# Shaping a Nanobody Against a Plasmid Stabilization Protein

Our starting design is a nanobody of 115 residues with no well-defined way of sitting on its target, a bacterial plasmid stabilization system protein. Every structure and binding outcome here is a prediction, with no measurement behind it.

Target: MYKIEVTKAFQEDIGRLDRKVARLVLDKAEWIAEHPEAARFPLRHMPEDLRGLHKYRAGDYRMFFWIAHERQHMVLYRVLHRSEAYRQLGL

Starting nanobody: QVQLQESGGGLVQAGGSLRLSCAASGSISSYKFTTWYRQAPGKQREWVATMYPLNITTYASSVEGRFTLSRDNAKNTVYLQMNSLKPEDTAVYYCNLERGRRNYWGQGTQVTVSS

Computed backbone of the complex, before any changes:
Amino acid sequence: MYKIEVTKAFQEDIGRLDRKVARLVLDKAEWIAEHPEAARFPLRHMPEDLRGLHKYRAGDYRMFFWIAHERQHMVLYRVLHRSEAYRQLGL
Amino acid sequence: QVQLQESGGGLVQAGGSLRLSCAASGSISSYKFTTWYRQAPGKQREWVATMYPLNITTYASSVEGRFTLSRDNAKNTVYLQMNSLKPEDTAVYYCNLERGRRNYWGQGTQVTVSS
């Protein structure tokens, strides 16, 4: 199982979610950490600052993260409502 | 083709400081994660610190508060500022760059901390 690390931005995002949604997101993150090969391709056409970023659907929300395979870590960057993801990340 | 060159190692007294550099060269449109590892004689390689995109940094508990990552994008270089050095920090320090499942390694730079 990859070790999960969270950014300050993710901590702020998750803190705004209601408890059930936050639990769903964290359960999905744990599942990906147990099955890192299931994080398929990173998002295409990202700015250099967000290169390699992955997206995963959790209900109406999208979880954004990096996977560092060499050190076996998963880094949670953001969790945003699908409508907000475009506005904040250009997705 | 990405080439990494570590520098900045040397001999220093306990309590002293060193700054390691990991310079990337070659035509690279993106690079994702820069990681420092270290390996002391007779021990397994140990993770030290990682620089992620957006200057997000993480550190091993053994170095947190003493070591600091920074970046100079114009020089394609990541720095590891090592303060309050201890004899147990003695090791060969290796820089790793992970880009799209590819890994690039430098040859390492020796850091020796005398008591």

Numbering runs sequentially along each chain and follows no antibody scheme. Each variant is built from, and compared with, the best design so far, which we call the incumbent.

## 1. F33I

We begin in the binder's CDR1, trading aromatic Phe33, which has no reliable contacts, for branched isoleucine. The variant is expected to bind about as well as the start, so we leave the swap behind. Ile33 rests against the target's Ala68, apparently too little to matter alone.

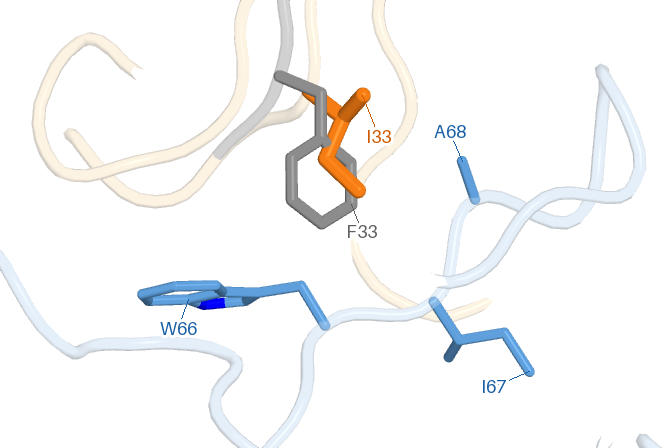
F33I beside target Trp66, Ile67 and Ala68, with the old side chain gray, the new one orange and the target's residues blue. The close-ups each come from a single predicted structure, whose polar contacts are dashed; a bond that most other predictions lack is treated as absent in the text.

## 2. Y52H, P53N, R101Y

Tyr52 and Pro53 in CDR2 change along with Arg101 in CDR3, none having a settled partner. This is expected to be a weaker binder. Its placement remains uncertain, so contacts cannot tell us why.

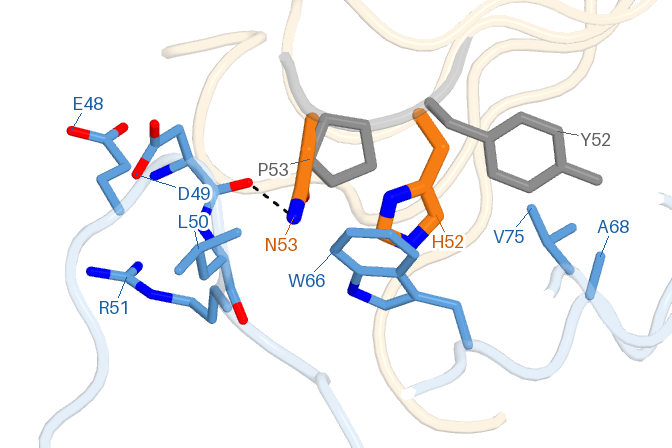
Y52H and P53N near target Asp49, Trp66 and Val75.

## 3. T50Y

Small Thr50 in CDR2, also without defined contacts, becomes a bulky tyrosine. We expect a weaker binder. The ring may be hard to accommodate, but we have no dependable arrangement to check.

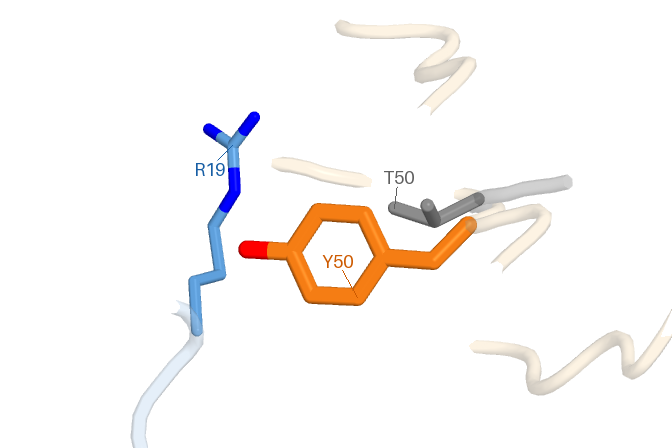
T50Y near target Arg19, with the old binder laid onto the new pose.

## 4. T35D, Y52I, N103K

Now CDR1 gains an acid, CDR2 loses a ring and CDR3 gains a positive charge, all at positions with no established partners. The prediction is a weaker binder, still unsettled on the target, with no contacts to explain it.

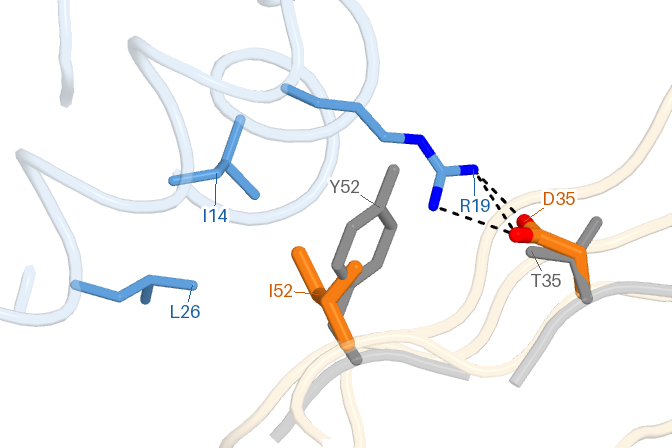
Y52I and T35D near target Ile14, Arg19 and Leu26, with the old binder laid onto the new pose.

## 5. N103Q

Asn103 in CDR3, as yet unplaced, keeps its amide but grows by one carbon. The variant is expected to be a weaker binder, for reasons its uncertain structure leaves open.

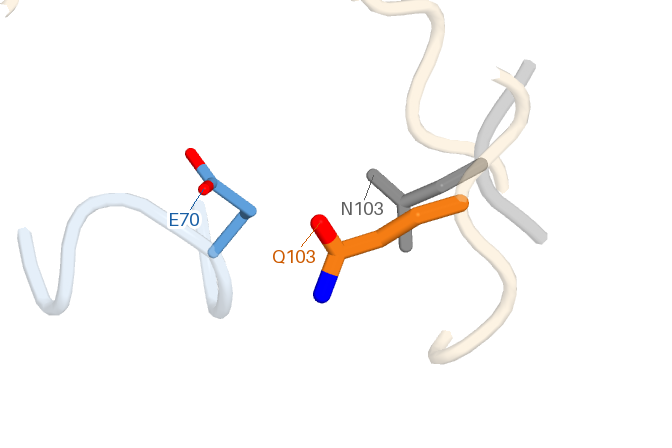
N103Q beside target Glu70.

## 6. L54H, I56T, R101M

Leu54 and Ile56 in CDR2 turn polar, while Arg101 loses its charge. None has a clear partner beforehand. Expected binding is essentially unchanged and the docking stays ambiguous, so the start remains our incumbent.

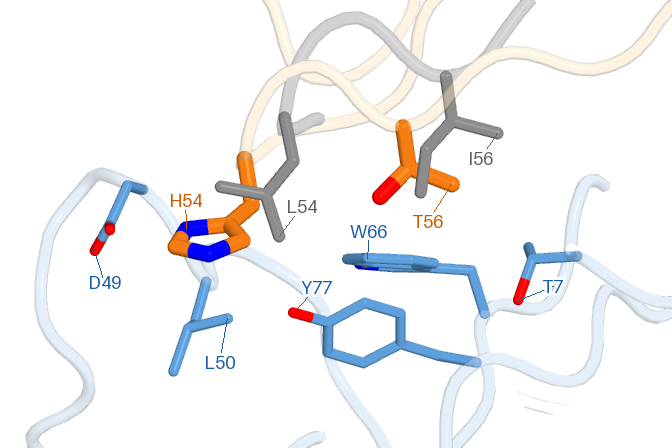
L54H and I56T near target Thr7, Asp49, Trp66 and Tyr77.

## 7. L54A, R101Y

From the same unplaced start, Leu54 shrinks to alanine and Arg101 becomes tyrosine. This variant is expected to be a stronger binder and becomes the incumbent.

We now have an interface to read. Ala54 makes a backbone-to-backbone hydrogen bond with the target's Asp49, and Tyr101 lies against the target's His69. A smaller side chain may let the backbones approach, while the ring offers a packing surface. Neither swap is tested alone, so we cannot divide the credit.

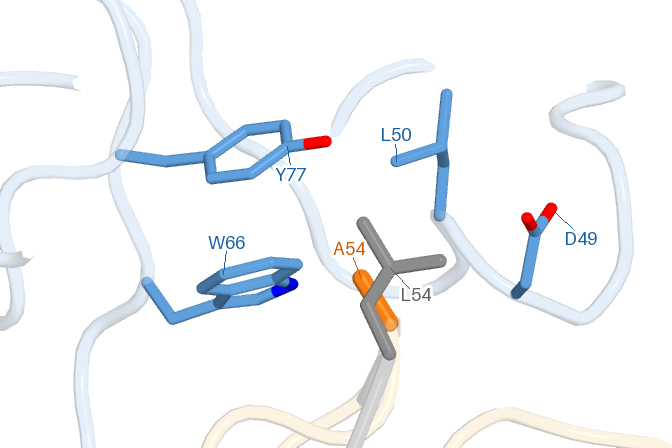
L54A beside target Asp49, Leu50, Trp66 and Tyr77.

## 8. P53W, N103H

Pro53 sits against the target's Trp66, and Asn103 touches and hydrogen-bonds to the target's Glu70. With tryptophan and histidine in their places, we expect a much weaker binder. The defined binding mode disappears. Tryptophan may crowd a space suited to proline, and histidine may fail to reproduce the amide's bond.

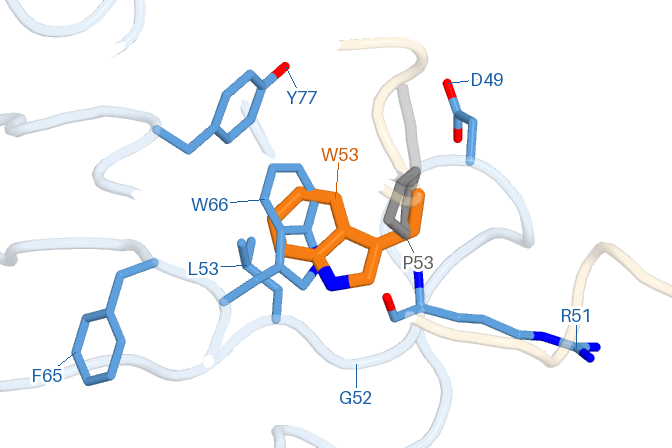
P53W near target Asp49, Arg51 and Trp66, with the variant laid onto the earlier design's pose.

## 9. I56N

Ile56, which leans on the target's Trp66, becomes asparagine, similar in size but polar. This swap alone is expected to make a far weaker binder, with no reliable placement. The likely reason is that an amide poorly replaces hydrocarbon against an aromatic patch.

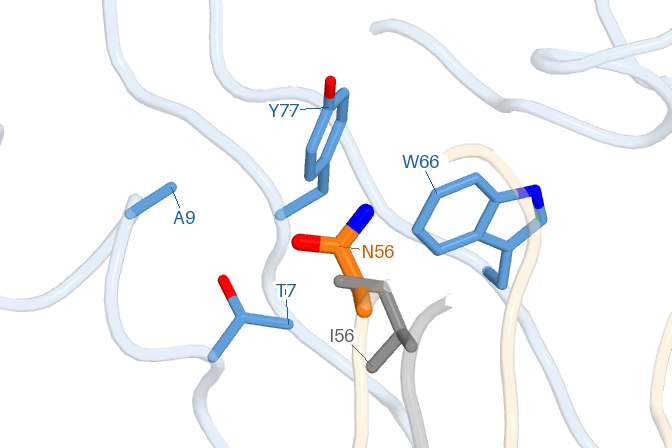
I56N among target Thr7, Ala9, Trp66 and Tyr77.

## 10. S29L, Y31T, F33I

These swaps all fall in CDR1. Beforehand, Ser29 has a backbone hydrogen bond with the target's Arg51, Tyr31 covers target Pro42, Arg51 and Gly52, and Phe33 lies along target Trp66, Ile67 and Ala68. The result is expected to be a much stronger binder, and we carry all three forward.

Leu29 has no lasting contact, Thr31 meets target Glu48 and Arg51, and Ile33 keeps only target Ala68. CDR2 adjusts too: Thr58 gains a hydrogen bond to target Arg71, Tyr52 releases target Glu5 and Ala68, and Ile56 leaves target Trp66. Removing two large rings may let the whole nanobody reseat. F33I alone makes little difference in the starting design, so any benefit from it probably depends on context.

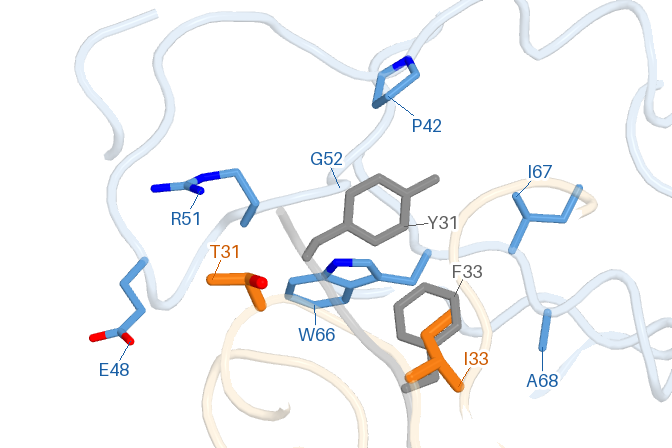
Y31T and F33I near target Glu48, Arg51, Trp66 and Ala68.

## 11. T31N, I33P, A54L

Thr31 touches target Glu48 and Arg51, Ile33 touches target Ala68, and Ala54 bonds to the backbone of target Asp49. Replacing all three is expected to give a far weaker binder, and no clear docking survives. Proline may distort CDR1, or the restored leucine may hold the backbones apart.

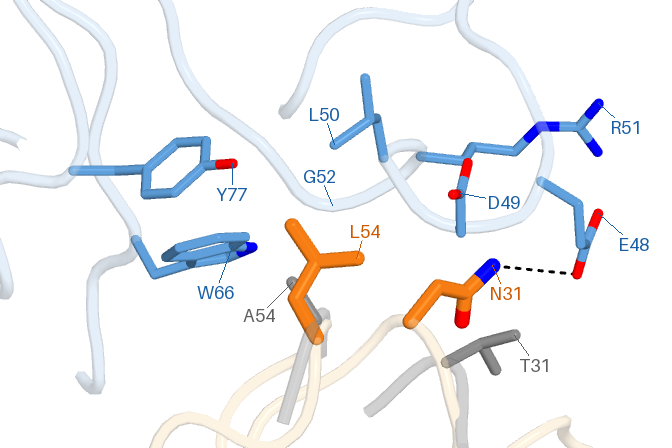
A54L and T31N near target Glu48, Asp49, Arg51 and Trp66.

## 12. S30G, Y101R

Ser30, which touches and hydrogen-bonds to the target's Glu48, loses its side chain. Tyr101, against the target's His69, reverts to arginine. A weaker binder is expected.

Arg101 still contacts that histidine and even adds a hydrogen bond, but Gly30 only grazes target Arg51. Tyr52 regains target Ala68, while Thr31 loses its packing and Ile56 leaves target Tyr77. A looser CDR1 is plausible, though either swap could contribute.

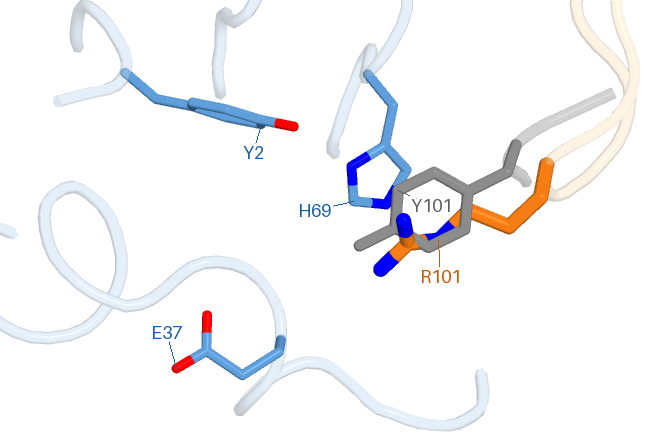
Y101R near target Tyr2, Glu37 and His69.

## 13. Y52L, T58N, N103K

Tyr52 and Thr58 both hydrogen-bond to the target's Arg71. Tyr52 also lies on target Trp66 and Val75, Thr58 touches target Glu5, and Asn103 bonds to target Glu70. With all three swapped, we expect a much weaker binder, whose position becomes uncertain. Leucine cannot replace tyrosine's hydroxyl, and any attraction between lysine and glutamate seems insufficient to compensate.

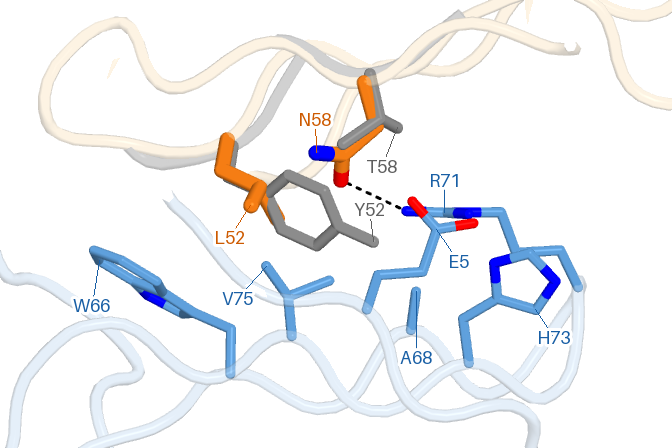
Y52L and T58N near target Glu5, Trp66, Arg71 and Val75.

## 14. I28V, Y52S, N96H

Ile28 in CDR1 just brushes the target's Glu48, as Asn96 in CDR3 does the target's Glu70. Both change, while Tyr52, partner to target Trp66, Val75 and Arg71, becomes serine. This is expected to be a far weaker binder, without a settled orientation. Serine retains a hydroxyl but probably lacks the ring's reach and surface, although the other swaps may share the cost.

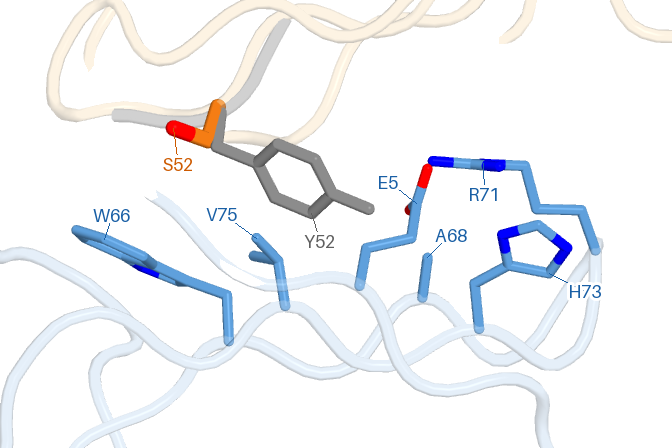
Y52S near target Trp66, Arg71 and Val75, with the variant laid onto the earlier design's pose.

## 15. T31L, Y52L, P53L

Leucine replaces Thr31 beside target Glu48 and Arg51, Tyr52 beside target Trp66, Val75 and Arg71, and Pro53 beside target Asp49 and Trp66. The prediction is a much weaker binder that cannot be placed reliably. Greasy side chains seem a poor substitute for the particular shapes and polar groups removed.

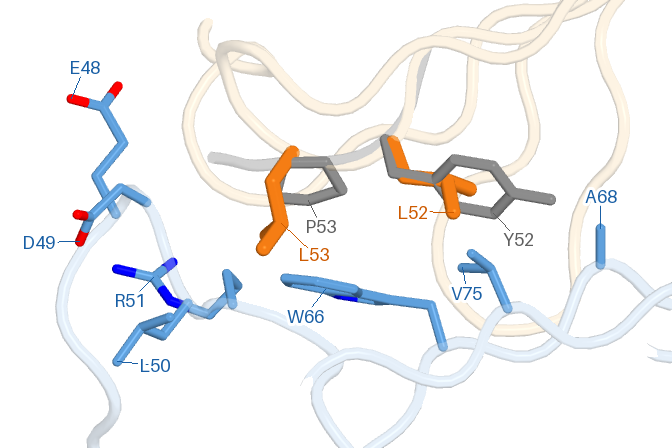
Y52L and P53L near target Asp49, Trp66 and Val75, with the variant laid onto the earlier design's pose.

## 16. Y52I, P53Q

Here Tyr52, bonded to the target's Arg71, becomes isoleucine, and Pro53 becomes glutamine. Both old residues touch the target's Trp66. We expect a far weaker binder.

Yet much of the packing survives. Ile52 meets target Trp66 and Val75, Gln53 keeps proline's partners and bonds to the backbone of target Asp49, and Ile56 regains target Trp66. Missing are tyrosine's hydrogen bond and proline's rigidity, which may be worth more than the added contacts.

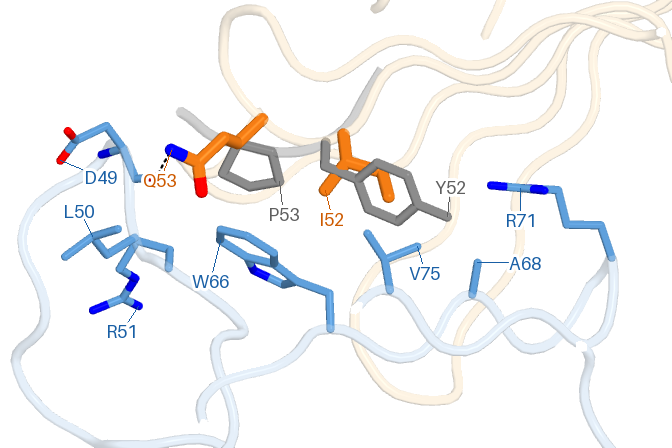
Y52I and P53Q among target Asp49, Trp66, Arg71 and Val75.

## 17. I28K

Ile28, in glancing contact with the target's Glu48, becomes lysine. The variant is expected to be a stronger binder and takes over as incumbent. Lys28 forms a salt bridge with that glutamate. Because the swap stands alone, we can credit it, most likely for bringing a long, positive side chain within reach of an acidic loop.

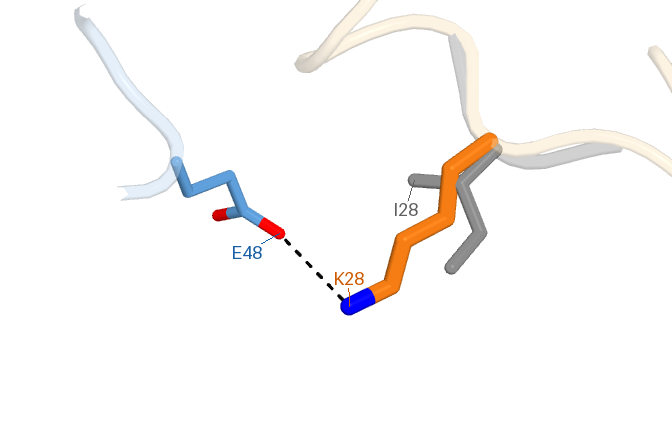
I28K beside target Glu48.

## 18. A54P

Ala54, whose backbone bonds to that of the target's Asp49, becomes proline. This is expected to be a weaker binder, so alanine stays. Pro54 presses against target Asp49 and Trp66, but the hydrogen bond is gone. Proline has no backbone NH and restricts the loop's shape, and either could explain the loss.

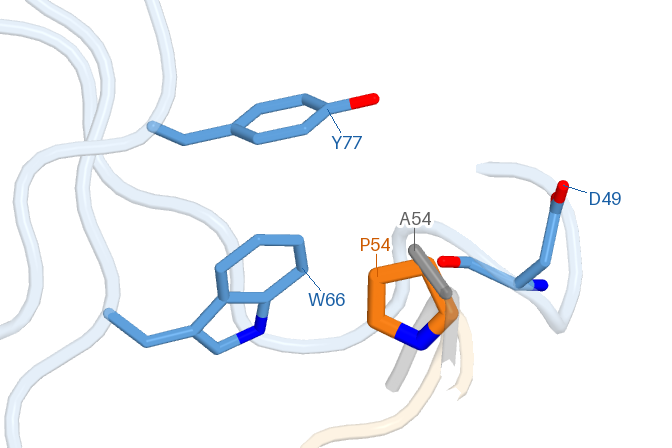
A54P beside target Asp49, Trp66 and Tyr77.

## What this target wants

The best design is variant 17, carrying I28K, S29L, Y31T, F33I, L54A and R101Y. It has a confidently modelled interface and is expected to be a much stronger binder than the start.

Final nanobody: QVQLQESGGGLVQAGGSLRLSCAASGSKLSTKITTWYRQAPGKQREWVATMYPANITTYASSVEGRFTLSRDNAKNTVYLQMNSLKPEDTAVYYCNLERGYRNYWGQGTQVTVSS

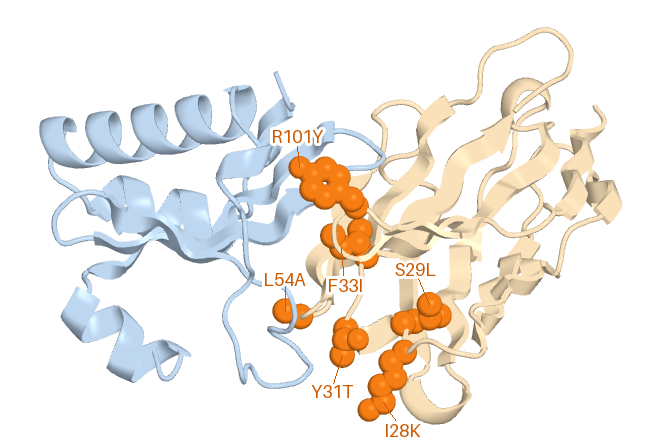
The final complex, with the target pale blue, the binder pale orange and side chains that differ from the start as orange spheres.

In CDR2, the predictions favor a close fit to the target's strands and neighboring loops. They favor Tyr52, with its ring on target Trp66 and Val75 and a hydrogen bond to target Arg71, followed by compact, rigid Pro53. Every variant replacing either is predicted to bind more weakly, though always with other swaps present. Position 54 does best small and free to bond with the backbone of target Asp49, and position 56 hydrophobic, against target Thr7 and Tyr77. The binder's Thr50 and Thr58 also hydrogen-bond to target Arg71, with framework Trp47 alongside.

In CDR1, the predictions favor a positive charge at 28 and a small hydrogen-bonding residue at 30, both facing target Glu48, with modest, branched side chains at 31 and 33. In CDR3, they favor a design with Tyr101 on target His69 and Asn103 bonded to target Glu70. The binder's Glu98 grips that loop's backbone and framework Trp105 rests on target Glu70, though neither is varied.

The single swaps argue against a polar amide at 56 and proline at 54. The combined swaps suggest, less firmly, avoiding bulk at 53 and 54, glycine at 30, and any trade of Tyr52's hydrogen bond for packing alone.